Designing a nanobody against a Brevundimonas DUF6894 protein

The target is a DUF6894 domain-containing protein from Brevundimonas: MTRFHFHAADGTPFRDRHGEELPDLDAARTVALDILTEMLPSRAVEFWDQKSFSVSVKDETGRLVAVLMTMAVVDPEPLADVPPES

The starting nanobody, numbered sequentially along its chain, is: QVQLVETGGGLVQAGGSLRLSCVASGGTSNIRRMGWFRQAPGKERDFVAGIMMSGNYTYYQDSVKGRFTISRDNAKNTVYLQMNSLKPEDTAVYYCKAIYRSEEYGFERDYVWGRGTLVTVSS

Folding the sequences together gives this model.
Amino acid sequence: MTRFHFHAADGTPFRDRHGEELPDLDAARTVALDILTEMLPSRAVEFWDQKSFSVSVKDETGRLVAVLMTMAVVDPEPLADVPPES
Amino acid sequence: QVQLVETGGGLVQAGGSLRLSCVASGGTSNIRRMGWFRQAPGKERDFVAGIMMSGNYTYYQDSVKGRFTISRDNAKNTVYLQMNSLKPEDTAVYYCKAIYRSEEYGFERDYVWGRGTLVTVSS
Repeated sequence: MTRFHFHAADGTPFRDRHGEELPDLDAARTVALDILTEMLPSRAVEFWDQKSFSVSVKDETGRLVAVLMTMAVVDPEPLADVPPES
Repeated sequence: QVQLVETGGGLVQAGGSLRLSCVASGGTSNIRRMGWFRQAPGKERDFVAGIMMSGNYTYYQDSVKGRFTISRDNAKNTVYLQMNSLKPEDTAVYYCKAIYRSEEYGFERDYVWGRGTLVTVSS
């Protein structure tokens, strides 16, 4: 039984002050995925502004035991500007 | 506000079975995870089992794997703990816990506990 803290960030930090008691790291990883899937859709504007969103998992000692990172990379030049080859 | 009420505790012989129920009310659509904890006399409250409301993922303390099963009935806003092959060391007050989003627009997490239900396993 270990307490884990789940912090999120996308330019704005979301700190988990209370934490959650879980039996092992597999449960903690799954909770991190649940937090990511819950938060990310409601922050679509911020995500496309920052092109990243993270969920960090820390144990009671403050050790970082996992990070989920979602990133977007965009093409700076649209394909419509590329001439066709002849 | 989320409220939890546990039922189903009682006295049972070793090797027997019990099914605990936890009925949730008030803001139940905001619940992300639910679980069961137990507290034996003079001990800290220990995790037993948990379930995610967004899927079928369940997780268990090693000492109860294969003997206990957590499940959910969405229509009744109820989470169950089926306890099989009970042992005297399973004797405890069992508490239901819910983790929920406490802000409609924000991302704050909060927790609520039920009042508990006593399980006594005799040899």

Every structure and binding effect described here is computed, not measured.

1. What happens when the nanobody takes R33V in CDR1, Y57L in CDR2 and F107P in CDR3? Prediction: computed binding goes down sharply, and no reliable complex emerges. In the starting template, R33 forms salt bridges with target E20 and D34, Y57 rests on target T30, and F107 lies against target F14, M39 and R43. Removing a charge and aromatic surface could be costly, but the three effects cannot be separated.

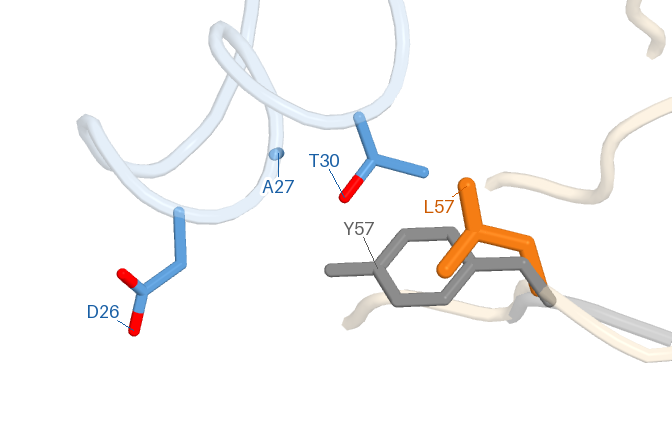
Y57L is overlaid on the earlier pose near target D26, A27 and T30, with the old side chain gray, the new one orange and target residues blue. Each close-up shows one of several predicted models, with close polar atoms joined by dashes; some don't hold up in repeat predictions, and the text doesn't count them.

2. How does the template respond to S54K and Y57H in CDR2, with R109P in CDR3? Prediction: computed binding goes down, leaving the pose uncertain. Binder S54 normally hydrogen-bonds to target D34, while R109 only grazes target H18, I35 and M39. Lysine may be too long for the serine's place, histidine may cover target T30 poorly, or proline may distort the loop.

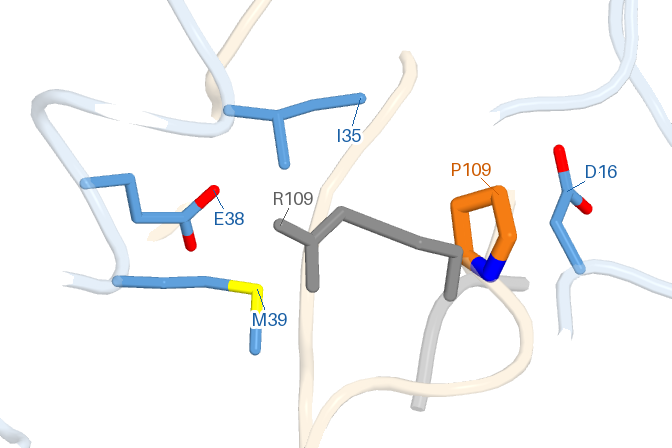
R109P is shown with target D16, I35, E38 and M39.

3. What does R32Y do alone in CDR1? Prediction: there is a large drop in computed binding, with no dependable pose. The template's R32 makes salt bridges with D34 and E38 on a target helix. Tyrosine offers bulk but no charge, so this acidic surface probably needs a positive partner.

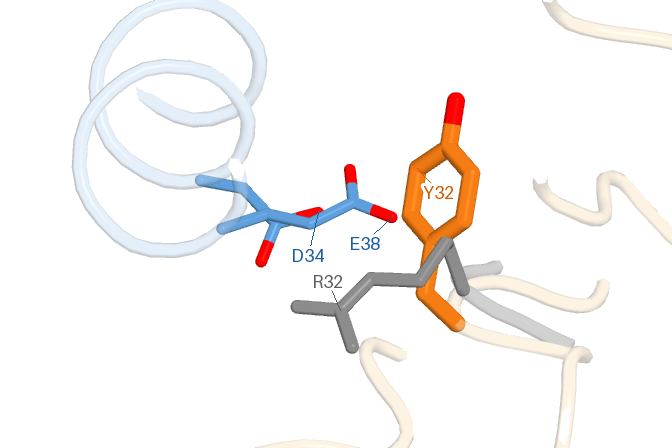
R32Y is shown with target D34 and E38.

4. Suppose CDR2 takes S54L and Y57W: what follows? Prediction: computed binding goes far down, and the nanobody cannot be placed with confidence. Leucine cannot reproduce the serine's hydrogen bond to target D34, and tryptophan needs more room than tyrosine beside target T30. Either might be responsible.

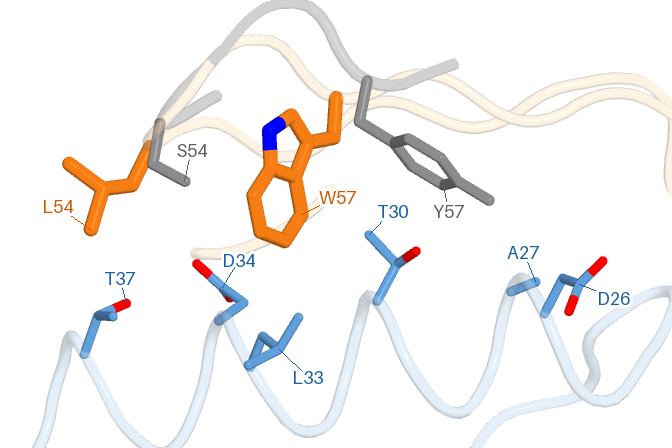
Y57W and S54L are shown with target A27, T30, L33 and D34.

5. What comes of pairing Y59S in CDR2 with F107N in CDR3? Prediction: down goes computed binding, and the docking is unclear. Binder Y59 covers target L22, P23 and A27, and binder F107 meets target F14, M39 and R43. Small polar side chains would plausibly leave these largely nonpolar patches uncovered.

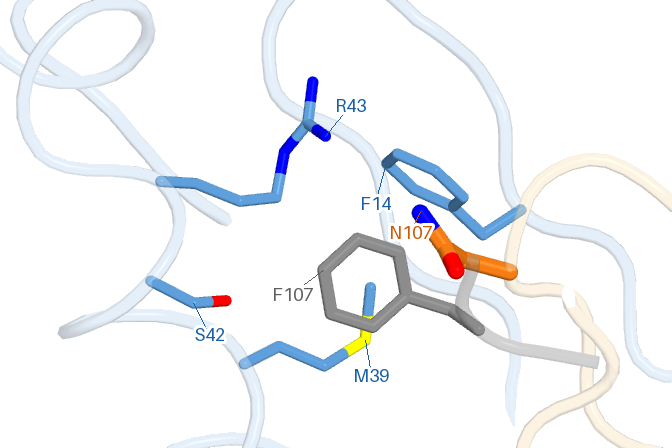
F107N is shown with target F14, M39, S42 and R43.

6. How do the binder changes R33K, S54L and Y111L fare together? Prediction: computed binding goes down steeply, without a trustworthy pose. Lysine keeps the charge but lacks the forked tip that may help arginine span target E20 and D34. The leucines replace a hydrogen-bond partner of target D34 and a ring against target H18. No single change can be blamed.

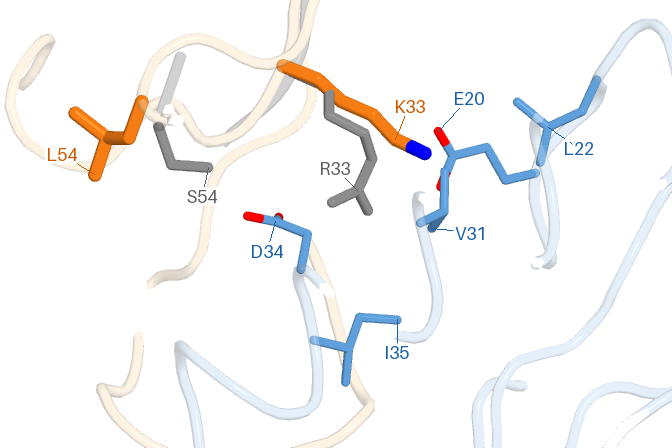
R33K and S54L are overlaid on the earlier pose near target E20, V31 and D34.

7. And what of Y111R alone in CDR3? Prediction: computed binding stays about level, so the template is unchanged. Arginine lies against target H18, as tyrosine does, and adds a hydrogen bond to the backbone of target G19. Lost packing elsewhere, between binder R33 and target E20 and between binder M52 and target V31, may offset that gain.

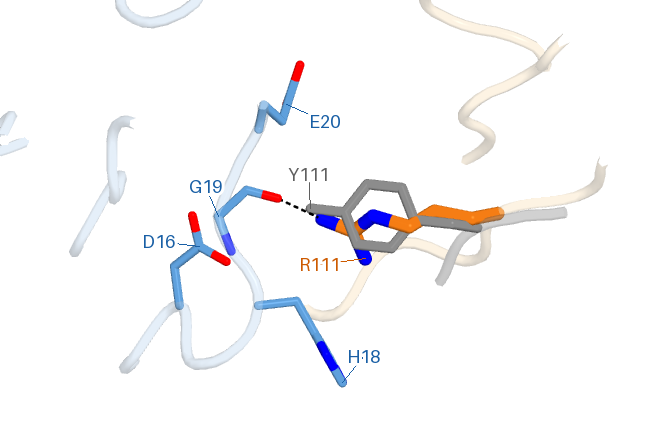
Y111R is shown with target D16, H18, G19 and E20.

8. What is the effect of F107I in the template's CDR3? Prediction: computed binding goes down. Isoleucine still touches target F14 and M39, and trades target R43 for A8 and R15. The contacts alone do not explain the decline, though a flat ring may suit this loop arrangement better than a branched chain.

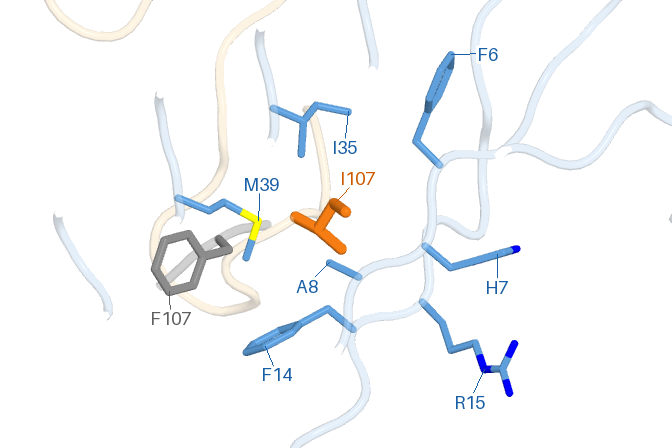
F107I is shown with target A8, F14, R15 and M39.

9. Where does R109L, further along CDR3, lead? Prediction: computed binding hardly moves, and the template stays. Arginine's glancing contacts with target H18, I35 and M39 give way to leucine packing against I35. The positive charge appears dispensable here.

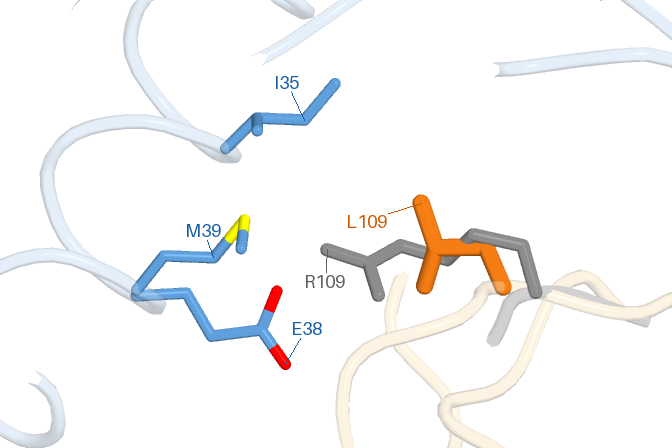
R109L is shown with target I35, E38 and M39.

10. What if CDR3 takes F107Y, E108Y and Y111H at once? Prediction: computed binding goes up, making this design the template. Binder position 108 gives up a salt bridge with target R17, and its tyrosine instead lies against target F14, R15 and M39 and hydrogen-bonds to the backbone of target F6. Binder Y107 shifts to target R15 and R17, H111 keeps the contact with target H18, and R32 loses its salt bridge to target E38. Tyrosine at 108 seems to take over the nonpolar patch while adding a polar anchor, although no design tests it alone.

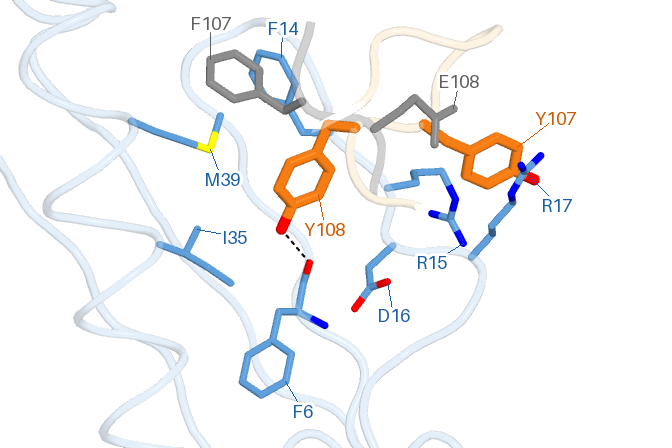
F107Y and E108Y are shown near target F6, F14, R15, R17 and M39, with the old binder overlaid on the new pose.

11. In this template, what does Y107E do? Prediction: computed binding is essentially unchanged, and Y107 is retained. Packing against target R15 and R17 is exchanged for a salt bridge with R17, while binder D110 and H111 lose touch with target H18. With Y108 covering the nonpolar patch, position 107 apparently no longer needs a ring.

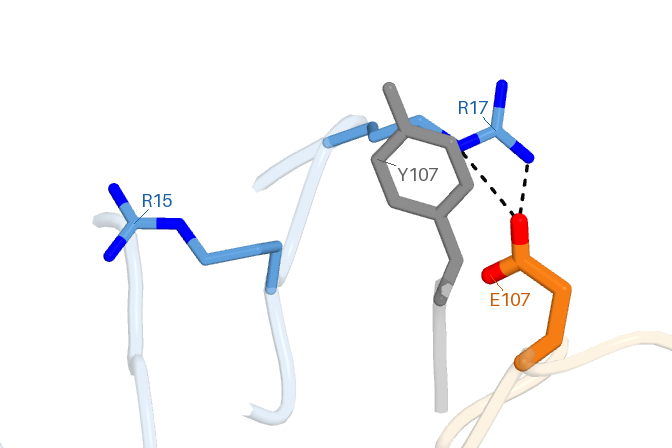
Y107E is shown with target R15 and R17.

12. How does R109Y play out in CDR3? Prediction: up goes computed binding, and the change joins the template. By now binder R109 forms salt bridges with target D16 and E20 and touches target I35. Tyrosine abandons the bridges, lies along target I35, E38 and M39, and hydrogen-bonds to E38. Broader coverage of this helix, plus the hydroxyl, may be what leucine lacks in design 9, though the templates differ.

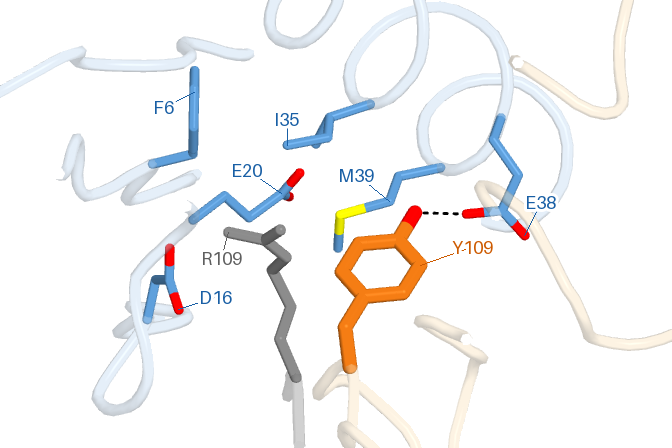
R109Y is shown with target D16, E20, I35, E38 and M39.

13. What follows from H111N in the same loop? Prediction: computed binding goes down, so H111 stays. Asparagine still touches target H18, and binder R32 even regains its salt bridge with target E38, so the contacts leave the loss unexplained. Perhaps the small amide covers H18 less well than tyrosine, histidine or arginine.

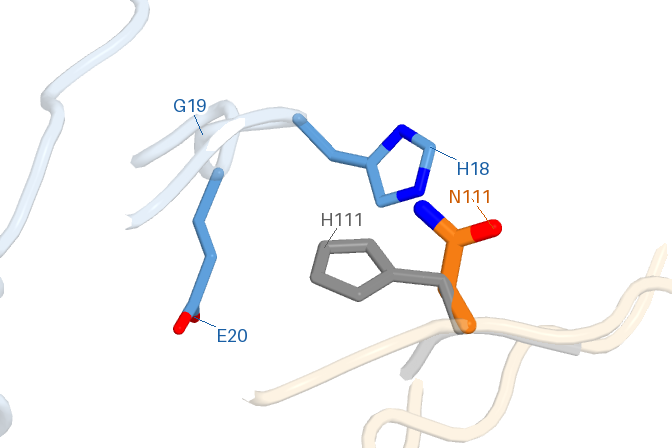
H111N is shown with target H18, G19 and E20.

14. What happens with Y59R in CDR2? Prediction: computed binding goes down by a wide margin, and no convincing pose remains. The template's tyrosine sits on target L22, P23 and A27, which offer no charged partner for arginine. This patch probably favors an uncharged ring, a reading that also fits Y59S in design 5.

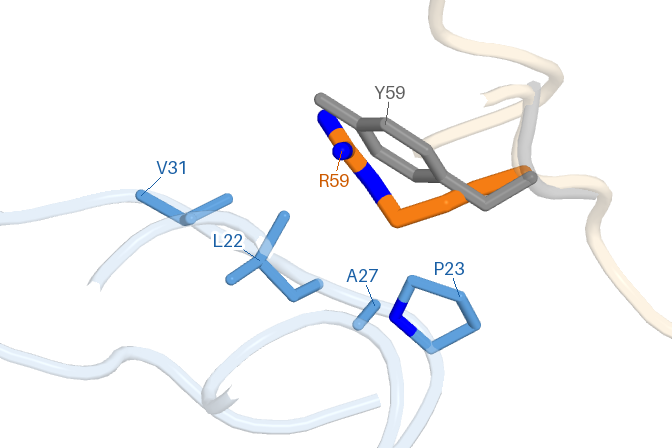
Y59R is overlaid on the earlier pose near target L22, P23, A27 and V31.

15. How do M52V and G55N act together in CDR2? Prediction: computed binding goes up, and both changes are kept. Methionine touches target T30, V31 and D34, whereas valine meets only D34. Asparagine brushes target T30, where glycine has no lasting contact. In CDR3, R101 picks up target M39 and Y108 picks up target A8, while Y107 leaves target F14 and R43. The nanobody may be seating itself differently, but neither change can claim the credit alone.

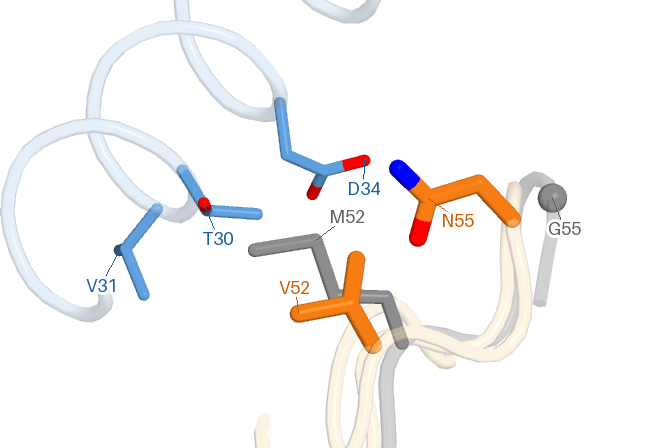
M52V and G55N are shown with target T30, V31 and D34.

16. What does S102D in CDR3 bring? Prediction: computed binding goes up, and this design becomes the template. Neither serine nor aspartate touches the target consistently, so direct contacts give no explanation. Binder N30 gains a hydrogen bond to target E38, and binder F37 loses contact with target E21, suggesting an indirect effect on loop shape or placement.

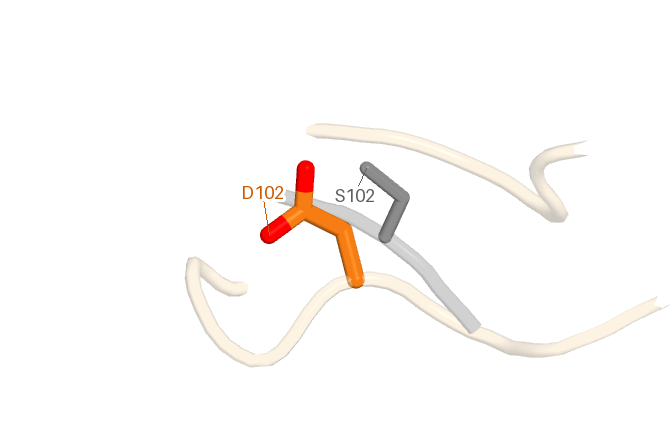
S102D is shown with no target residue close enough to draw.

The best design overall is design 16, carrying M52V, G55N, S102D, F107Y, E108Y, R109Y and Y111H. Its computed binding is far above the starting nanobody's, and its interface is predicted with confidence.

Its sequence is: QVQLVETGGGLVQAGGSLRLSCVASGGTSNIRRMGWFRQAPGKERDFVAGIVMSNNYTYYQDSVKGRFTISRDNAKNTVYLQMNSLKPEDTAVYYCKAIYRDEEYGYYYDHVWGRGTLVTVSS

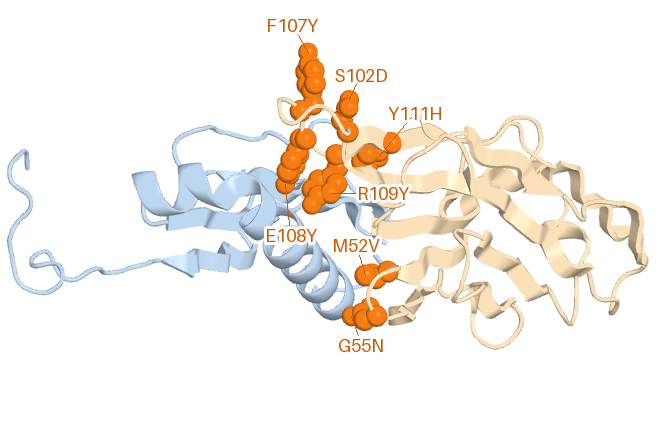
The final complex has the target in pale blue and the nanobody in pale orange, with side chains that differ from the start as orange spheres.

The predictions favor a binder that answers the target's acidic E20, D34 and E38 with arginines at positions 32, 33 and 101, supported by hydrogen bonds from binder S54 to target D34 and from binder N30 to target E38. They also favor tyrosines over the less polar surfaces: binder Y108 on target F6, A8, F14 and M39, Y109 along target I35, E38 and M39, Y59 on target L22 and P23, and Y57 on target A27 and T30. Opposite target H18, binder position 111 appears to suit histidine, tyrosine or arginine. The predictions also prefer aspartate at binder 102 and the pair V52 and N55, for less clear reasons.

The clearest things to avoid, according to the predictions, are trading the binder's charge at 32 for a ring and its ring at 59 for a charge. Asparagine at 111 also lowers computed binding, as does isoleucine at 107 in the starting loop. Replacing binder R33, S54 or Y57 looks risky, though these changes appear only in combinations.